Tuning an antibody interface against HypA

The target is the hydrogenase maturation nickel metallochaperone HypA from Pseudomonadota: MHEQHLMQDVMRQIESVASREQAGEILRVRVWLGALSHFSAASFTEHFRRLAAGSCMQNASLELTKSEDIHHPDAQGVIIESIDVSPPVAGREDTKMTCSRSREC

The starting binder is an antibody Fv: VH: QVQLVQSGAEVKKPGASVKVSCKASGYTYTNYEINWVRQAPGQGLEWMGWILMESGRPNYAQKVQGRVTMTADTSTSTAYMDLRSLRSDDTAVYYCARRDLLIIPGSEGGRLVWGQGTTVTVSS VL: DIVMTQTPLSLSVTPGQPASISCKSSQSLLRSSGRTRLYWYLQKPGQPPQLLIYEASNRASGVPDRFSGSGSGTDFTLKISRVEAEDVGIYYCMQDFNSPLTFGQGTKVEIK

This is the structural model for those sequences.
């Protein structure tokens, strides 16, 4: 499904940033939803919460901007506008999603 | 009609604690954060932290880290800010302010909706 | 943290005259989506802050058209075309581009 591929891409991008920043937790993710992405705010939130469960994203604040511009070059997709991270939390070893240490990005 | 109603004024001694409540009403949407902002007499606005109402996960300003606890009770739509080890320079009006996390074209999303403020006076 | 710098910090205005307040951010507040994450609030005496302008230039609901916001990137201006007695108070700029939210120092506007 189109939504499944978009969500997989979103989760991979967040994981990459978390690894690069050596994040202990994702505090906030800001996402722009294209007019033709087939996401409502509710549906995106539902998918995100399901995939984030038990990971460093579990408690992330999800700030969503819904576009109505069907002519936007990225109207069929979603864009991660920013990600806020925290430093590593001592003793955190059981994250379901890997949040490895990385300085690239 | 969105409203934030805060608990009443407090007078405290140095070393004590204060807990301010902030009850949100008139909402049908639950994805929002409560920010706590204080204002000392004659001074500007100082951000203290925020709490995500859905998860109860707080994030604190560095200046108050270790002295503040922010909590949420989603069943009553009430946020709390507990400030410990009070000093005279904690004398201020304490505001809670709601920020909706959904931004729709033509909306004022992302802006703060402020409570009426709670005056906390710390004096010996 | 994004530093927000307001000038002037105090302004005394004859009624009916214009007023202008500057706000400068330590980094750009422009999202890649084209949205600018800058707000103006007015705090009237004894009241909490109230929204005047969102996204740098849009008037909030119920705000008179004598208020206008402009600017982009790092430099922003709030203008009052004709100051009235009810406009007295402290004006703050705010950003929500990054956490934490940060405010300018405030500009106190008084009537001469």
């Amino acid at each position: 499904m189109h939504e499944q591929h978009l969500m997989q891409d979103v989760m991979r991008q967040i994981e990459s940033v978390a690894s690069r920043e050596q994040a202990g937790e994702i505090l906030r993710v800001r996402v722009w939803l294209g007019a033709l992405s087939h996401f409502s705010a509710a549906s995106f939130t539902e998918h995100f919460r399901r995939l984030a469960a038990g990971s460093c994203m579990q408690n992330a604040s999800l700030e969503l901007t819904k576009s109505e511009d069907i002519h936007h070059p990225d109207a069929q997709g979603v864009i991660i506008e920013s990600i806020d991270v925290s430093p590593p939390v001592a003793g955190r070893e059981d994250t379901k999603m890997t949040c490895s240490r990385s300085r690239e990005c | 009609q969105v409203q934030l109603v805060q608990s009443g004024a407090e007078v405290k001694k140095p070393g004590a604690s204060v807990k301010v409540s902030c009850k949100a009403s008139g909402y049908t949407y639950t994805n929002y954060e409560i920010n706590w902002v204080r204002q000392a007499p004659g001074q500007g606005l100082e951000w203290m932290g925020w709490i995500l109402m859905e998860s109860g996960r707080p994030n604190y300003a560095q200046k108050v880290q270790g002295r503040v606890t922010m909590t949420a009770d989603t069943s009553t739509s009430t946020a709390y800010m507990d400030l410990r080890s009070l000093r005279s320079d904690d004398t201020a009006v304490y505001y809670c302010a709601r920020r909706d996390l959904l931004i729709i074209p033509g909306s004022e999303g992302g802006r703060l909706v402020w409570g009426q403020g709670t005056t906390v006076t710390v004096s010996s | 943290d994004i530093v927000m710098t307001q000038t002037p910090l105090s302004l005394s205005v004859t009624p009916g005259q214009p007023a202008s307040i500057s706000c400068k951010s330590s980094q750009s507040l422009l999202r890649s989506s084209g949205r600018t994450r800058l707000y103006w609030y007015l705090q009237k005496p004894g009241q909490p802050p109230q929204l005047l302008i969102y996204e740098a230039s849009n008037r909030a609901s119920g705000v008179p058209d004598r208020f206008s916001g402009s600017g982009s990137g790092t430099d922003f201006t709030l203008k009052i075309s004709r100051v009235e007695a009810e406009d007295v108070g402290i004006y703050y700029c705010m950003q929500d581009f990054n956490s934490p939210l940060t405010f300018g120092q405030g500009t106190k506007v008084e009537i001469k």

The site is mostly β-strand. VH L101 and I103 form backbone hydrogen bonds along the target strand carrying L64 and K66. Around them, VH E33 makes a salt bridge with target R28, and the first VL loop reaches target W32 and E81. Binder residues are marked VH or VL and numbered sequentially along each chain.

All structures here are models, and the effects on binding are computed from them rather than measured. Each round modifies the template, meaning the best design so far, and is compared with it.

Is VH L102->K + VH P105->Q + VL S33->K worth making? Probably not: binding is predicted to fall sharply. In the template, VH L102 rests against target A41 and L64, VH P105 meets target K66, and VL S33 hydrogen-bonds to target E81. The variant cannot be placed reliably, so its contacts are unknown. Lysine seems a poor match for the leucine's nonpolar patch, but any of these substitutions could be responsible.

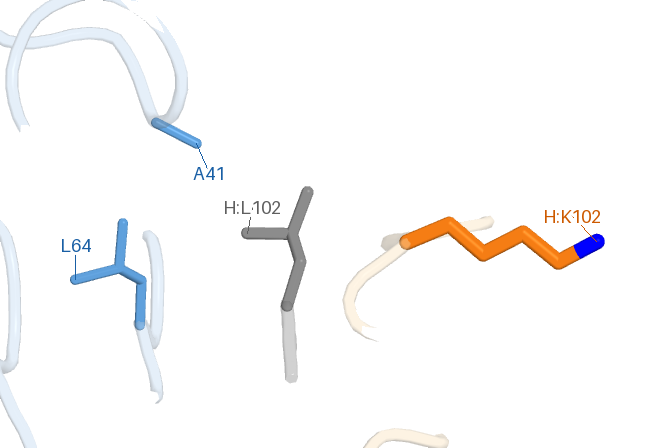
VH L102->K overlaid on the template's pose near target A41 and L64, with the old side chain gray, the new one orange and target residues blue. These views use one predicted model apiece and draw its polar contacts as dashes; the text follows the consensus of the predictions, so the two can differ.

If we make VH I103->V + VL D96->M + VL F97->N, do we lose affinity? Yes, predicted affinity drops steeply. VH I103 lies across target E63 and T65, VL D96 sits near the like-charged target E63, and VL F97 grazes target R30. No dependable pose emerges for the variant. Valine can make the same backbone bonds as isoleucine, though it may cover the strand less well.

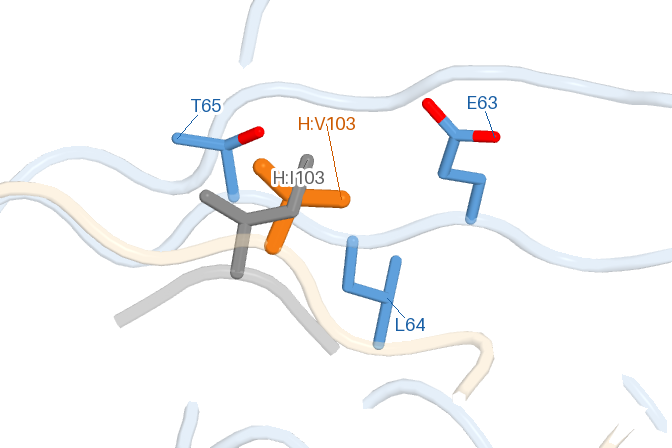
VH I103->V overlaid on the template's pose, beside target E63, L64 and T65.

Does VH E33->D + VH L102->V + VH P105->H make the antibody bind better? No, it is predicted to bind far worse, with no clear placement on the target. Aspartate and valine keep the original chemistry but shorten it, so VH D33 might struggle to reach target R28, and VH V102 to reach target A41 and L64. Replacing the rigid proline beside target K66 could also contribute.

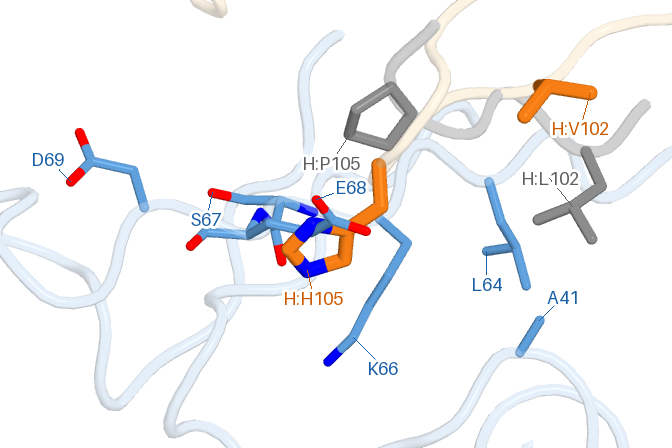
VH L102->V + VH P105->H overlaid on the template's pose, with target A41, L64 and K66 through D69.

Does VH S55->T + VL R31->T + VL S99->T sacrifice binding strength? Yes, modelled binding weakens. VL T99 keeps the serine's hydrogen bond to target D84 and adds one to target R28. However, VL T31 only brushes target E81, where arginine formed a salt bridge, and VH T55 meets target N59 more loosely than serine did. VH P105 also loses its contact with target K66. Together, these losses may outweigh the gains.

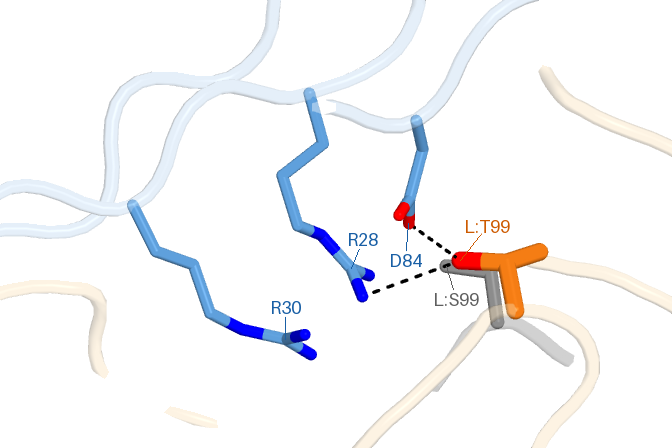
VL S99->T with target R28, R30 and D84.

Would VH W50->R + VH S55->A + VL S33->D pay off? Probably not, as a large loss of binding is predicted. VH W50 and S55 originally lean on target S61 and N59, respectively, while VL S33 touches target W32 and bonds to E81. The new pose is uncertain. Plausible costs include removing a broad aromatic surface and putting an acid beside the target's glutamate.

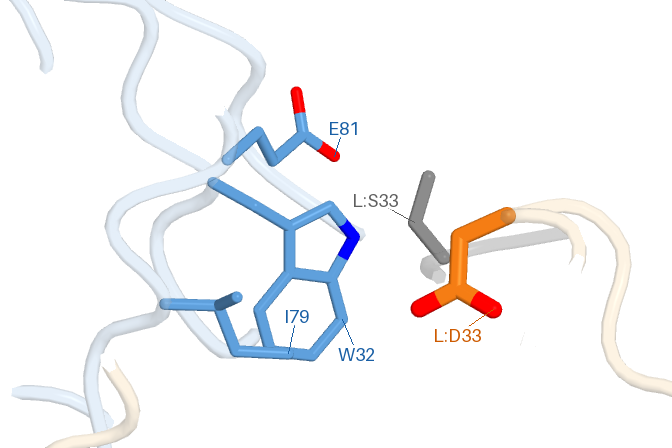
VL S33->D with target W32, I79 and E81.

If we introduce VH E33->D + VH L52->Y + VH L102->Y, does affinity suffer? Yes, computed affinity falls a long way, and the model finds no convincing arrangement. The template's leucines fit against target S61 (VH L52) and target A41 and L64 (VH L102). Tyrosines may crowd those spots, while the shorter acid may weaken the bridge to target R28.

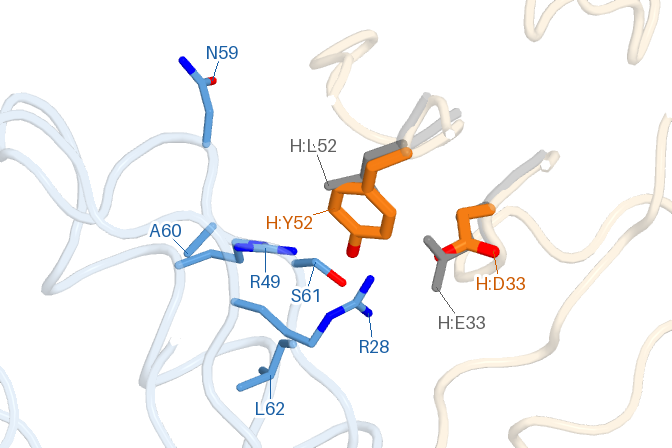
VH L52->Y + VH E33->D overlaid on the template's pose, with target R28, R49 and N59 through L62.

Does VH S55->T + VH P105->L + VL N98->G improve binding? No, predicted binding is much worse. The original residues contact target N59, K66 and, faintly, R30, respectively, but their replacements cannot be located with confidence. Removing a proline and adding a glycine both free the backbone, which might leave the loops less ready to bind.

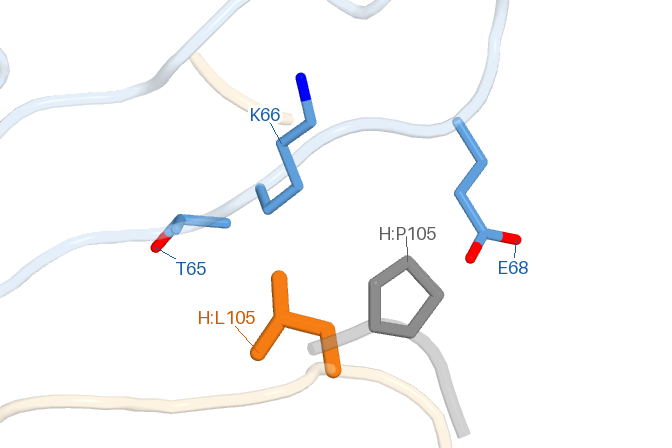
VH P105->L overlaid on the template's pose, near target T65, K66 and E68.

Does VH E33->T + VH L102->I + VH I103->R cost binding strength? Yes, the expected cost is large, and the variant has no trustworthy pose. Threonine removes the charge that paired with target R28, and isoleucine reshapes the side chain facing target A41 and L64. Arginine could in principle pair with target E63, but it replaces a compact nonpolar group that lay over both E63 and T65.

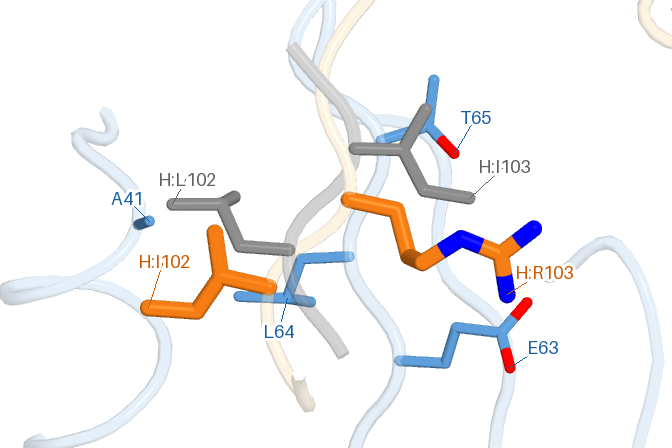
VH I103->R + VH L102->I overlaid on the template's pose, with target A41, E63, L64 and T65.

Is VH L52->D + VL R31->T + VL F97->R worth a try? Probably not: the prediction is for far weaker binding. The set puts an acid where leucine met target S61, removes a salt bridge to target E81, and adds positive charge where phenylalanine skimmed target R30. With the new pose unresolved, the contacts cannot tell us which change matters.

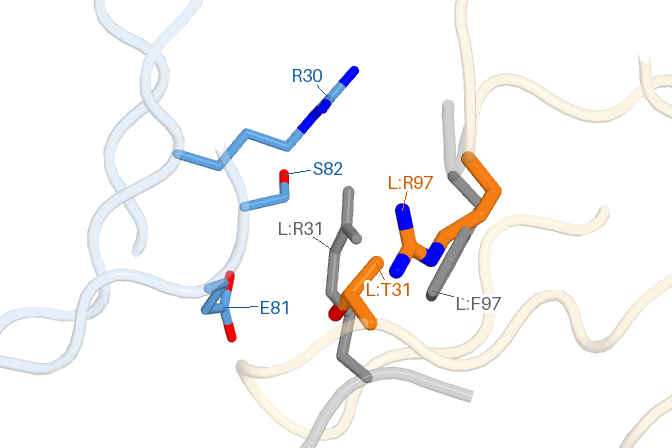
VL R31->T + VL F97->R overlaid on the template's pose, near target R30, E81 and S82.

If we make VH R57->V + VL R31->T + VL S32->P, do we lose affinity? No, we are predicted to gain it, and this becomes the template. VH V57 gives up arginine's salt bridge to target E25. VL T31 trades its predecessor's salt bridge with target E81 for a hydrogen bond, and removes a positive charge near target R30. VL P32 settles against target I79 and E81, where serine had no lasting contact, and VL R35 now bridges to E81.

VL R31->T also appeared in earlier losing sets, so its company seems to matter. One reading is that proline shapes the loop so that threonine and its neighbors can gather around target E81.

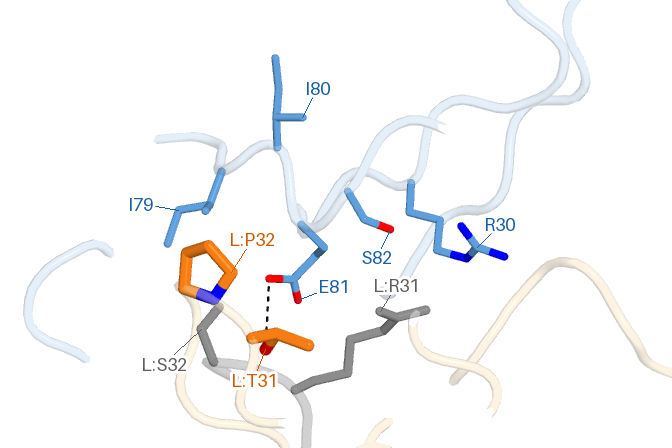
VL R31->T + VL S32->P with target R30 and I79 through S82.

Does VH R99->E + VL F97->Y + VL S99->H tighten binding? No, modelled binding is far weaker. VH R99 bridged to target E63 while sitting near target R28 and R30. Glutamate reverses the compromise, bridging to R28 but facing E63's negative charge. VL Y97 keeps a backbone hydrogen bond to target R30 but loses the one to S82, and VL H99 gains target R28 while loosening its hold on D84. The pose also shifts, pulling VH W50 off target R28 and VL T31 out of close packing with target E81, so the cost may be spread widely.

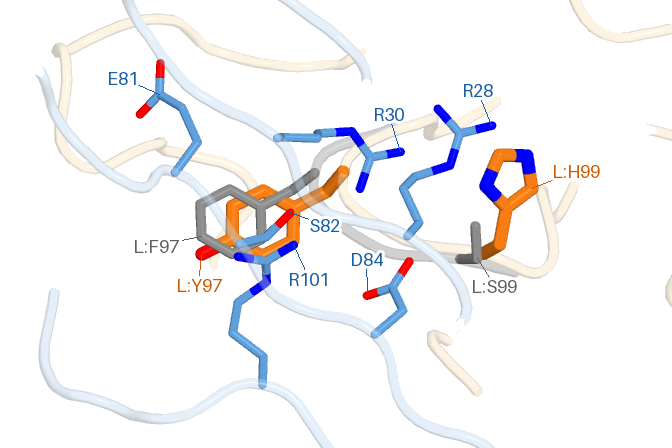
VL S99->H + VL F97->Y with target R28, R30, E81, S82 and D84.

Does VH L52->D + VH I104->P + VL F97->R sacrifice binding strength? No, predicted strength improves, and all three substitutions join the template. VH D52 hydrogen-bonds to target S61, which leucine simply rested against. VL R97 bonds to the backbone of target E81, replacing phenylalanine's backbone bonds to target R30 and S82. VH P104, like the isoleucine before it, hardly meets the target, and VL R35 loses its bridge to target E81.

VH L52->D and VL F97->R were both in a set that fared badly on the starting design. The remodelled VL loop or a stiffer VH loop may accommodate them now, though neither idea is tested alone.

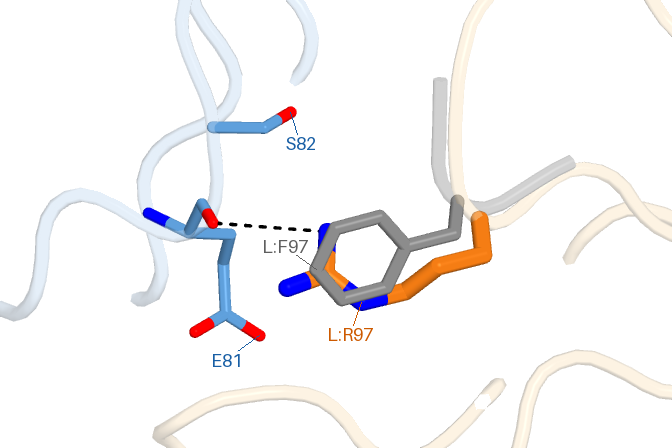
VL F97->R with target E81 and S82.

Is VH S55->T + VH P58->T + VH L112->D worthwhile? Probably, yes: a gain in binding is predicted, and the set is carried forward. None of the replaced residues had a steady target contact in the template. VH T55 now hydrogen-bonds to the backbone of target N59, and VH T58 lightly touches target L27, while VH W50 and V57 close in on that leucine. VH R99 loses both its bridge to target E63 and its proximity to target R28.

Since VH S55->T featured in earlier losses, it may depend on its neighbors, perhaps on removal of the nearby proline. VH D112 has no stable contact to explain any part it plays.

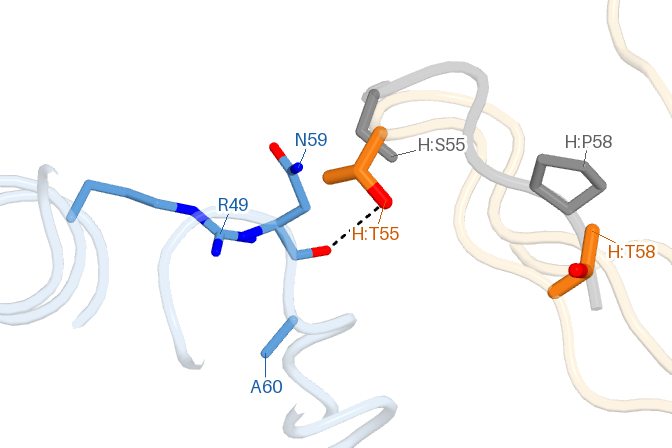
VH S55->T + VH P58->T with target R49, N59 and A60.

If we make VL S33->N + VL R37->F + VL S99->N, does affinity drop? Yes, it is predicted to drop heavily, so the template stands. VL N33 still hydrogen-bonds to target E81 but lacks serine's backbone bonds to target H72 and E81. VL F37 lies against target R30, removing a like-charge pairing but also a salt bridge to target E63. VL N99 touches target D84 without serine's hydrogen bond, and VL T31 and P32 loosen their grip on target E81. The added packing apparently cannot replace this polar network.

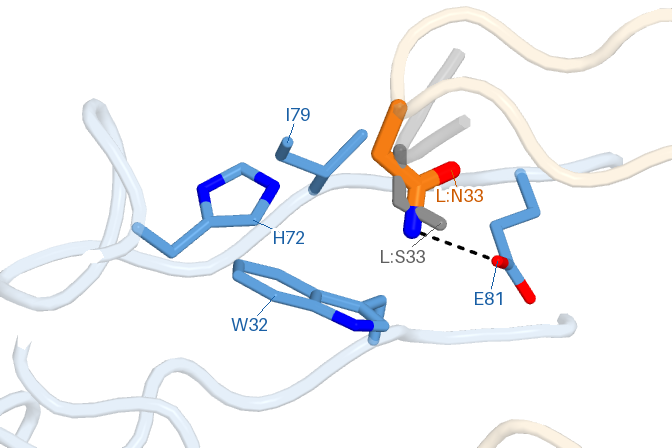
VL S33->N with target W32, H72, I79 and E81.

The best design comes from the thirteenth round, has a confidently modelled interface, and is predicted to bind far better than the start: VH: QVQLVQSGAEVKKPGASVKVSCKASGYTYTNYEINWVRQAPGQGLEWMGWIDMETGVTNYAQKVQGRVTMTADTSTSTAYMDLRSLRSDDTAVYYCARRDLLIPPGSEGGRDVWGQGTTVTVSS VL: DIVMTQTPLSLSVTPGQPASISCKSSQSLLTPSGRTRLYWYLQKPGQPPQLLIYEASNRASGVPDRFSGSGSGTDFTLKISRVEAEDVGIYYCMQDRNSPLTFGQGTKVEIK

It carries VH L52->D + S55->T + R57->V + P58->T + I104->P + L112->D and VL R31->T + S32->P + F97->R.

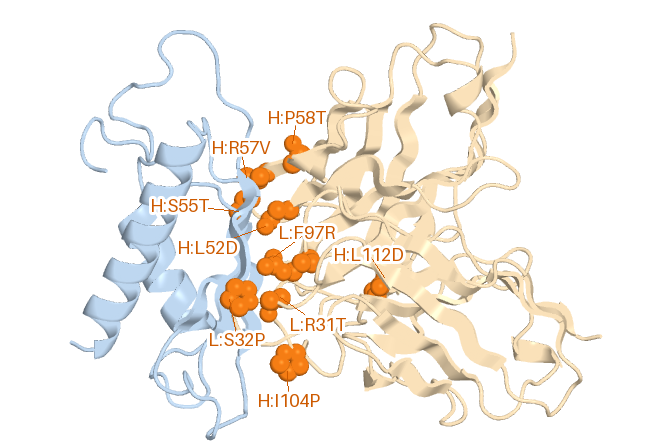
The final complex, with the target pale blue, the binder pale orange and side chains that differ from the start as orange spheres.

What does HypA want from a binder? The predictions favor a nonpolar stretch at VH L101, L102 and I103 that covers target E63 through T65 and pairs with the backbone of L64 and K66. Beside it, they favor an acid at VH 33 for target R28, an aromatic at VH 50 and a small hydrophobe at VH 57 for target L27, and short hydrogen-bonding groups at VH 52 and 55 for target S61 and N59. In VL, compact T31, P32 and S33 surround target E81, backed by R35, whose salt bridge is present in the final model. VL R37 and D96 complement target E63 and R30, and VL S99 offers a hydroxyl to target D84.

The predictions disfavor every tested set that alters VH E33, W50, R99, L102, I103 or P105, enlarges VL S33, or replaces VL R37, D96 or S99. Because substitutions always came in groups, these are cautions rather than verdicts on single residues. The favored approach is to preserve the strand pairing and polar anchors while adjusting the surrounding loop residues together.